The starting design is a 69-residue helical minibinder against a thiamine-binding protein domain-containing protein from Flavobacteriales. All structures and outcomes here are predicted by computation; none is measured.

Target: MKASIELTMSPLQGDYEEHIIKFIKKLRDSEFKILENPLSTQIYGDFKPMMQFLSEAMEESMRETQAVLFYMKVVKTDRHDYEPHF

Starting binder: SPYLEGGSDEAMRKVVEAFEQAKREGSGSEAAERFLRRLEELARDPNPFVSAKARQMLRHKDAVRALFQ

Predicted starting complex, target first:
């Protein structure tokens, strides 16, 4: 089952950039399609393998931070090739 | 970083500063409410990346409060 997931990561500590960069590099090195923009990162692929990958990557980040907020939006449809009509 | 470049970096910096200040000034629910009040100010920030991040967090206030438990 294909899915689209939108992610943000907010480590609530002074070295936040280091942790975000490390997380983004894990996504870039994955088998999944990644789209990045200034507000969020999007990942596309098979839902179950993708969630297994994300759970491991997010847990590693959570172990390395004191306080961190992830925002995750899951959409059932693969939208990686969507283009706006306006 | 692509999504920390420019305005996005300012958004993270201001949110982190607000969080750390709230923790210095109180604890538990008091700190959480101080942080939420600062997020409401940041939601009116002229930088759209700052205001967007603040509004995102304010849509989930109970999750934000959990950060102080």
């Amino acid at each position: 089952m294909k899915a689209s997931i939108e992610l943000t990561m907010s480590p609530l500590q002074g070295d936040y950039e280091e942790h975000i960069i490390k997380f983004i590099k894990k996504l870039r090195d994955s088998e999944f399609k990644i789209l990045e923009n200034p507000l969020s990162t999007q990942i596309y692929g098979d839902f179950k393998p993708m969630m297994q990958f994300l759970s491991e990557a997010m847990e590693e980040s959570m172990r390395e931070t004191q306080a961190v907020l992830f925002y995750m939006k899951v959409v059932k449809t693969d939208r990686h090739d969507y283009e706006p009509h306006f | 970083s692509p999504y920390l470049e420019g305005g996005s970096d300012e958004a993270m910096r201001k949110v982190v500063e607000a969080f750390e200040q709230a923790k210095r000034e109180g604890s538990g629910s008091e700190a959480a409410e101080r942080f939420l009040r600062r997020l409401e100010e940041l939601a009116r920030d002229p930088n759209p990346f700052v205001s967007a991040k603040a509004r995102q967090m304010l849509r989930h206030k109970d999750a934000v409060r959990a950060l102080f438990q």

On binder helix 1, Asp9, Met12, Val16 and Phe19 cover a patch around target Leu12 and Tyr16. Binder helix 3 reaches target Ser10, Leu69 and Tyr71, while the binder's N-terminal loop rests against the target helix bearing Ile20 and Ile24. Each design mutates the parent, the best binder so far. Residues belong to the binder unless marked as the target's.

## Design 1

Problem: What do G6P, K23R and Q56R do?

Solution: Predicted binding is about unchanged, so the parent stays. Positions 6 and 23 make no lasting contact before or after, and Arg56 lies against target Tyr71 as glutamine does.

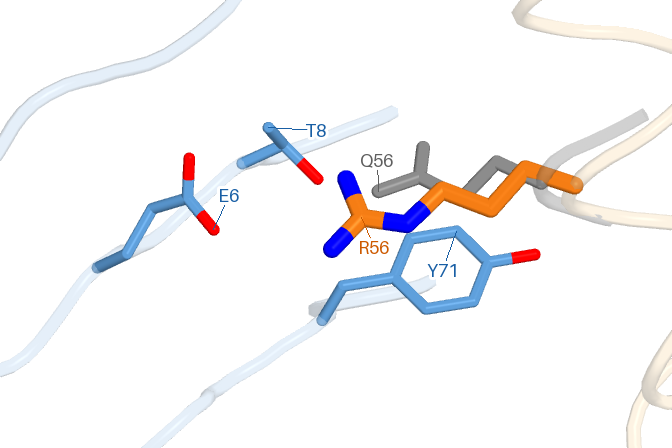
Q56R near target Thr8 and Tyr71, with the old side chain gray, the new orange and the target blue. Here and below, any dashes link polar atoms that lie close in one sampled model; the text goes by what most predictions agree on, which may be fewer bonds.

## Design 2

Problem: How do L4D, D9P, E20R and M57E fare?

Solution: The calculation strongly disfavors them, finding no reliable pose. Plausibly, charges suit neither Leu4's site by target Ile20 nor Met57's on target Leu69. Proline also cannot reproduce Asp9's side-chain hydrogen bond to target Tyr16.

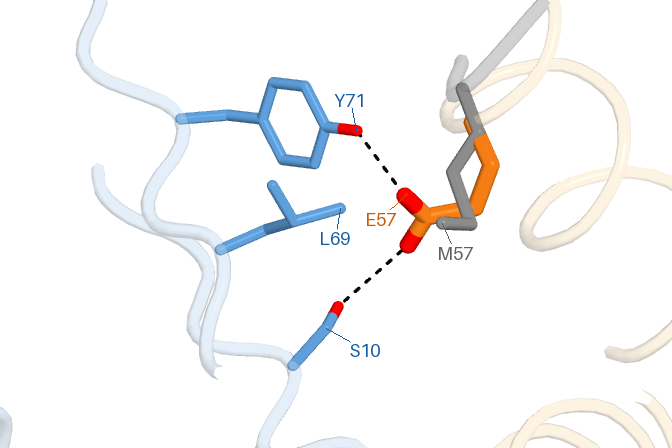
M57E near target Ser10, Leu69 and Tyr71.

## Design 3

Problem: What follows from D9S, M12A, V16Y and K53L?

Solution: This is a far poorer predicted binder, with uncertain placement. Alanine probably leaves a gap where Met12 covers target Ser10, Pro11 and Tyr16, and leucine cannot make Lys53's hydrogen bond to target Ser10.

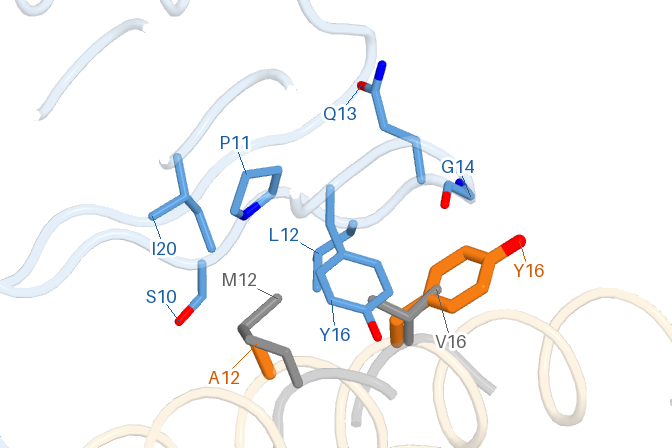
V16Y and M12A near target Pro11, Leu12 and Tyr16.

## Design 4

Problem: What is the effect of Y3F, D9H and M12H?

Solution: The design is predicted to bind about as well as the parent, which remains. His9 keeps the hydrogen bond to target Tyr16, His12 meets target Tyr16 and Ile20, and Phe3 retains target Ile24. Removing the negative charge near target Glu17 brings no evident gain in this combination.

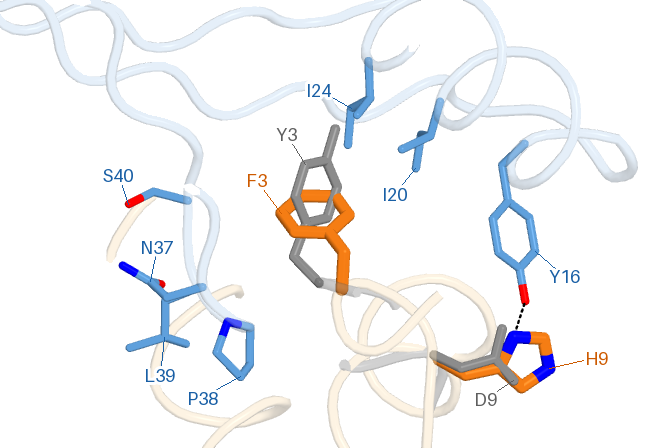
Y3F and D9H near target Tyr16, Ile20 and Ile24.

## Design 5

Problem: How does the binder respond to Y3W, L4F and F19V?

Solution: It is predicted to bind worse, and its pose is unresolved. Valine may be too short to replace Phe19 against target Leu12 and Ala67, though the bulkier loop could also contribute.

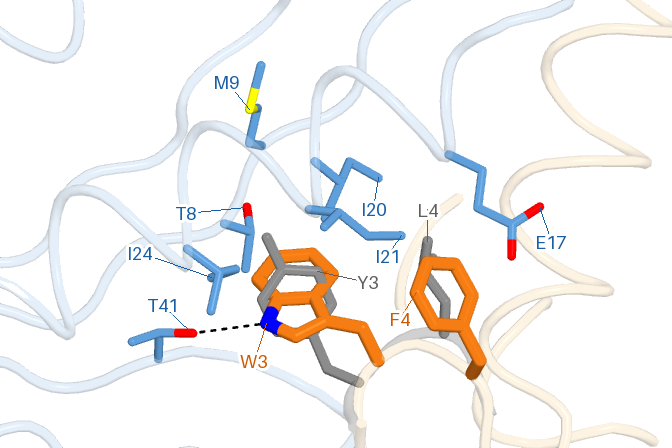
Y3W and L4F near target Ile20, Ile21 and Ile24.

## Design 6

Problem: What happens with S1W, L4W, V16L and K53Y?

Solution: They are predicted to weaken binding greatly. No dependable pose emerges, but enlarging Val16 beside target Leu12 and Tyr16, or replacing the lysine that bonds to target Ser10, might disturb the fit.

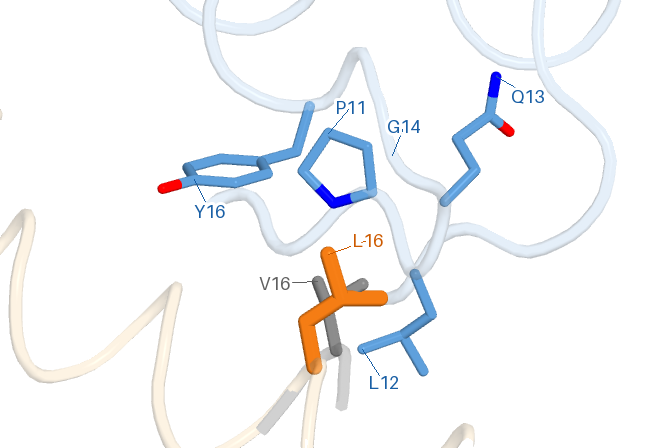
V16L near target Leu12, Gln13 and Tyr16.

## Design 7

Problem: How do M12F, Q21R, F49D and Q56R fare?

Solution: They give a better predicted binder, which becomes the parent. Phe12 keeps methionine's contacts with target Ser10 and Tyr16 and trades target Pro11 for Ile20, a plausible setting for a flat, nonpolar ring. Arg56 stays on target Tyr71 and adds a hydrogen bond to target Thr8. Asp49 gives up target Pro38 and Leu39, and Arg21 has no steady partner. No mutation can be credited alone.

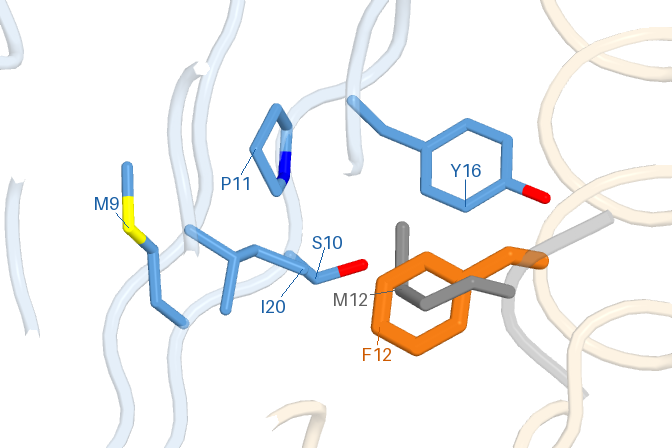
M12F near target Ser10, Tyr16 and Ile20.

## Design 8

Problem: What do L4M, F12I and R56Y do?

Solution: Predicted binding is much weaker, with no trustworthy pose. Branched isoleucine may fit between target Tyr16 and Ile20 less well than Phe12, and tyrosine may not reproduce Arg56's hold on both target Thr8 and Tyr71.

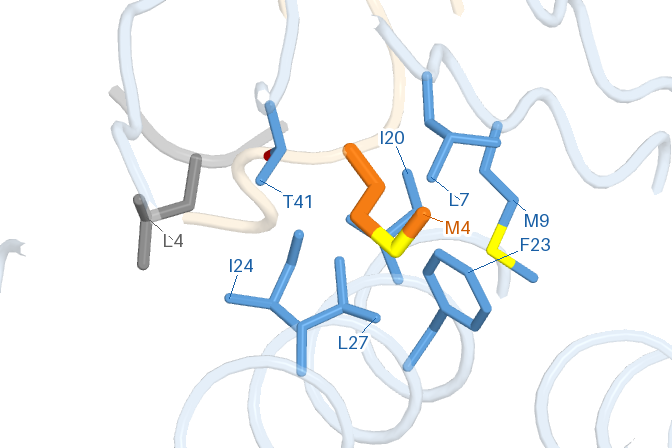
L4M, overlaid on the parent's pose, near target Ile20, Phe23 and Ile24.

## Design 9

Problem: What comes of Y3W, L4Y and R13A?

Solution: The calculation has no real preference, and the parent stays. Tyr4 keeps target Ile24 and adds target Glu36, Asn37 and Pro38, while Trp3 only grazes the surface. Ala13 largely loses arginine's contact with target Tyr16, so gains and losses may cancel.

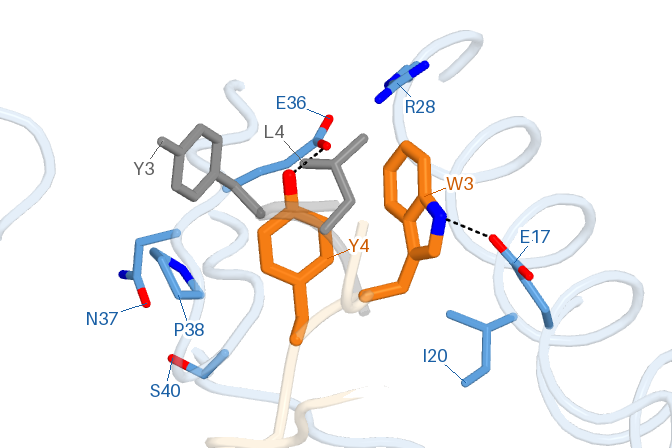
L4Y and Y3W near target Ile20, Glu36 and Pro38, with the parent overlaid on the new pose.

## Design 10

Problem: What is the effect of D9M, R13D, F19M and R56L?

Solution: The design is predicted to bind far worse. Met9 loses the hydrogen bond to target Tyr16, although Asp13 supplies another. Leu56 loses the bond to target Thr8, and Met19 keeps target Leu12 but not Ala67. These losses probably add up.

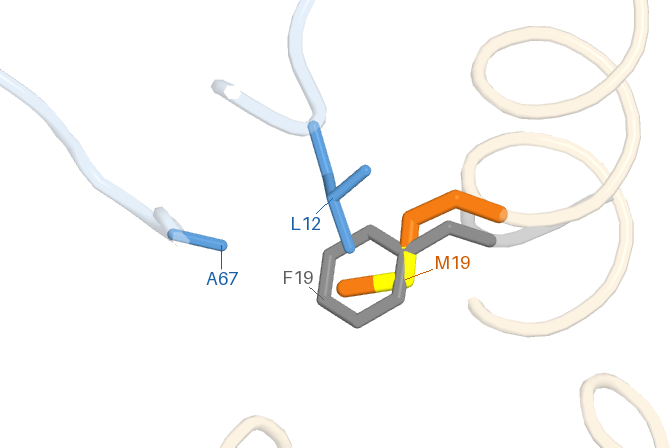
F19M near target Leu12 and Ala67.

## Design 11

Problem: What happens with Y3M, G6W and M57I?

Solution: They are heavily disfavored by the calculation. Trp6 settles on target Thr8 and Ile57 keeps target Leu69, but the binder shifts, with Leu4 leaving target Ile24 and Leu67 leaving target Leu12. Bulk in place of glycine may force the move.

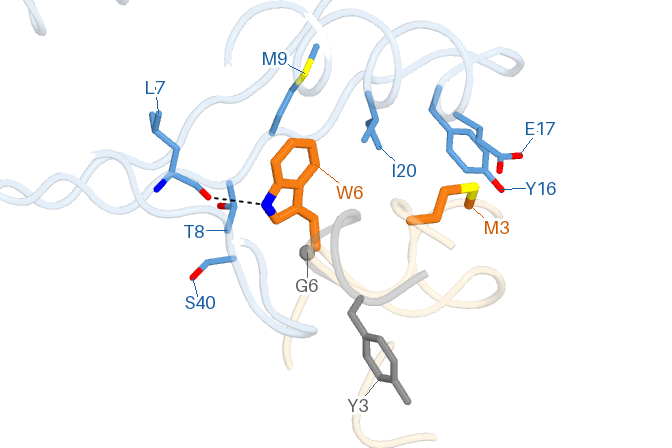
Y3M and G6W near target Thr8 and Ile20, with the parent overlaid on the new pose.

## Design 12

Problem: What follows from G7L, F12Y, F19Y and H60W?

Solution: The result is a poorer predicted binder. Both tyrosines preserve the phenylalanine contacts, and Tyr12 adds a hydrogen bond to the backbone of target Met9. However, the pose moves, Leu7 adds little, and Trp60 loses histidine's contact with target Tyr71, which may outweigh the new bond.

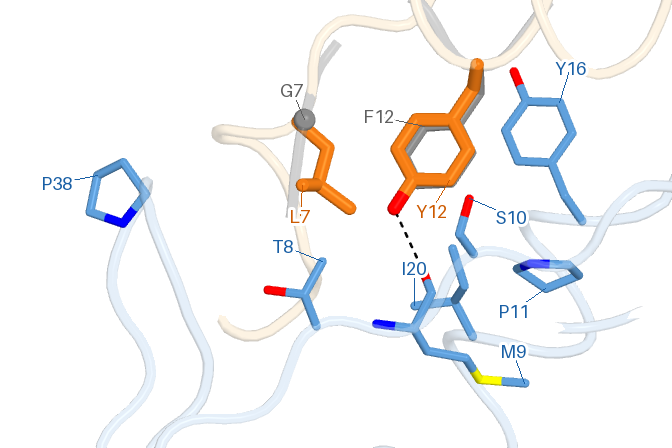
F12Y and G7L near target Met9, Tyr16 and Ile20.

## Design 13

Problem: How does the binder respond to L4T, E5D and R56M?

Solution: The mutations are predicted to weaken binding. Thr4 gains hydrogen bonds to the backbones of target Met9 and Ser40, and Asp5 to target Ser10, while Met56 keeps target Tyr71 but loses Thr8. The new bonds may not repay that loss and the cost of stripping water from polar groups.

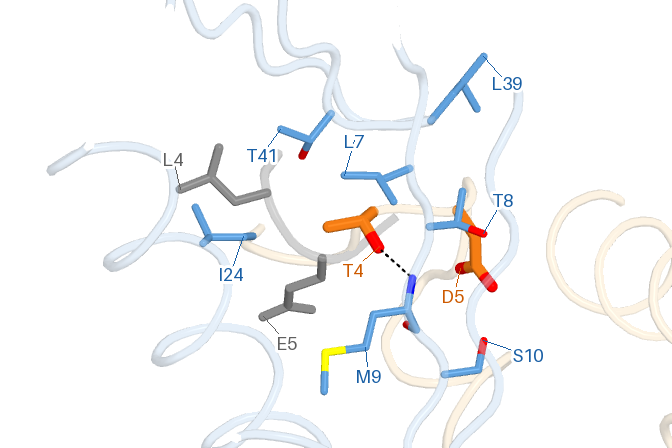
L4T and E5D near target Met9 and Ser10, with the parent overlaid on the new pose.

## Design 14

Problem: What comes of D9L, V16I, E20Q and M57A?

Solution: The calculation disfavors them. Ile16 adds contact with target Tyr16, but Leu9 no longer hydrogen-bonds to it, and Gln20 remains peripheral. Ala57 gives up methionine's packing against target Leu69, a loss its backbone bond to target Tyr71 may not offset.

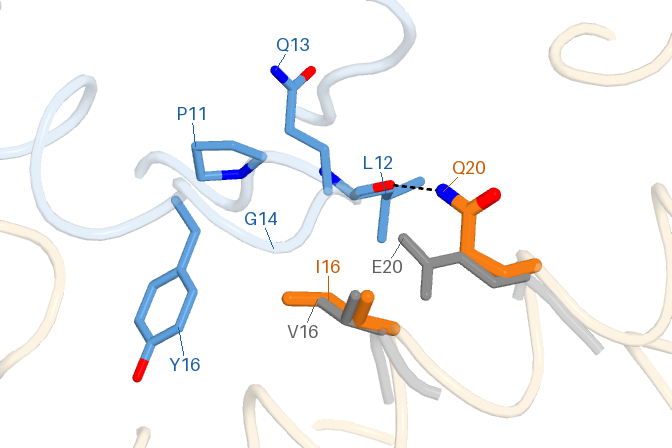
V16I and E20Q near target Leu12, Gln13 and Tyr16.

## Design 15

Problem: What do E5T, G6P and A31G do?

Solution: They are predicted to strengthen binding greatly, and this design becomes the parent. None of the new residues steadily touches the target. Instead the pose shifts: Tyr3 gains target Ile21 and a hydrogen bond to target Arg28, and Leu4 moves from target Ile24 to Tyr16. Proline may help orient the neighboring loop, but G6P also appears in Design 1 without a net gain, so the cause is uncertain.

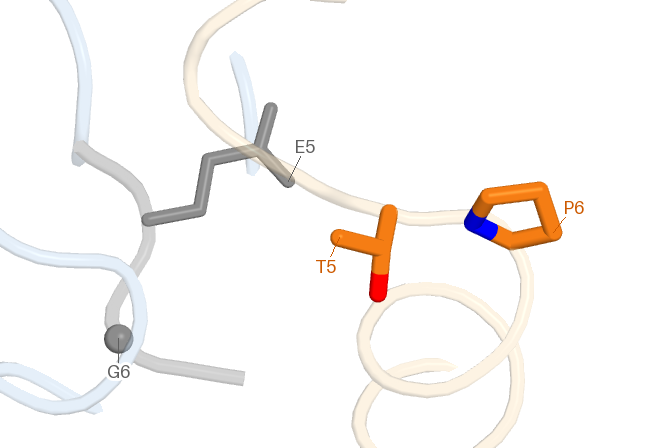
E5T and G6P, with the parent overlaid on the new pose and no target residue near enough to draw.

## Design 16

Problem: How do L4M, F12W and R56Y fare?

Solution: The design is predicted to bind far worse. In a shifted pose, Met4 tucks among target Leu7, Ile20, Phe23 and Ile24, and Trp12 adds target Pro11. Yet Tyr3 loses target Ile21, Ile24 and Arg28, and Tyr56 bonds to target Thr8 but leaves Tyr71. The new packing apparently cannot replace those contacts.

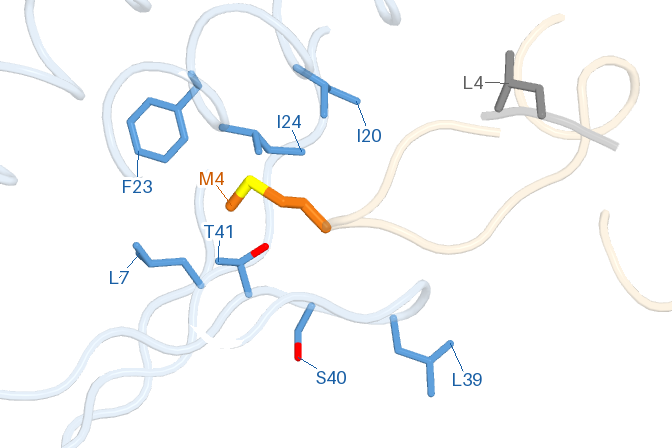
L4M near target Leu7, Phe23 and Ile24, with the parent overlaid on the new pose.

## What the predictions favor

Design 15 is the best overall and a far better predicted binder than the start. It carries E5T, G6P, M12F, Q21R, A31G, F49D and Q56R.

Final binder: SPYLTPGSDEAFRKVVEAFERAKREGSGSEGAERFLRRLEELARDPNPDVSAKARRMLRHKDAVRALFQ

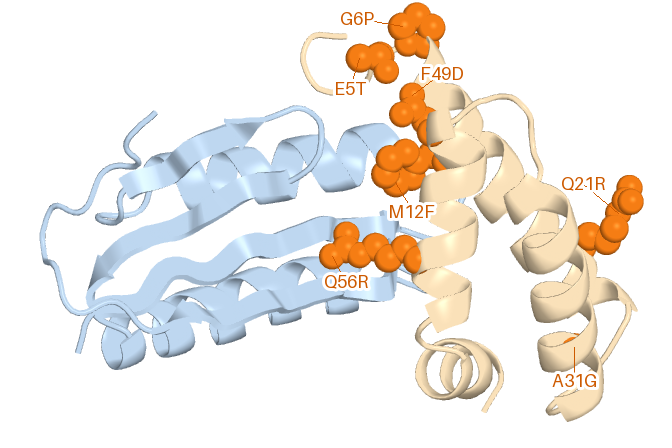
The final complex, with the target pale blue, the binder pale orange and mutated side chains as orange spheres.

The predictions favor a nonpolar center: Phe12 against target Tyr16 and Ile20; Val16, Phe19 and Leu67 around target Leu12; and Met57 on target Leu69. Around it they favor polar side chains with specific partners: Asp9 bonding to target Tyr16, Lys53 to target Ser10, and Arg56 to target Thr8 while joining His60 on target Tyr71. In the loop, Tyr3 offers a ring to target Ile21 and Ile24 and a hydrogen bond to target Arg28.

Because mutations come in groups, the warnings are tentative. The calculation disfavors every design that replaces Phe19, Lys53, Arg56 or Met57, puts alanine, isoleucine, tyrosine or tryptophan at position 12, or puts tryptophan at position 6. Extra contacts tend not to improve predicted binding when established ones are lost.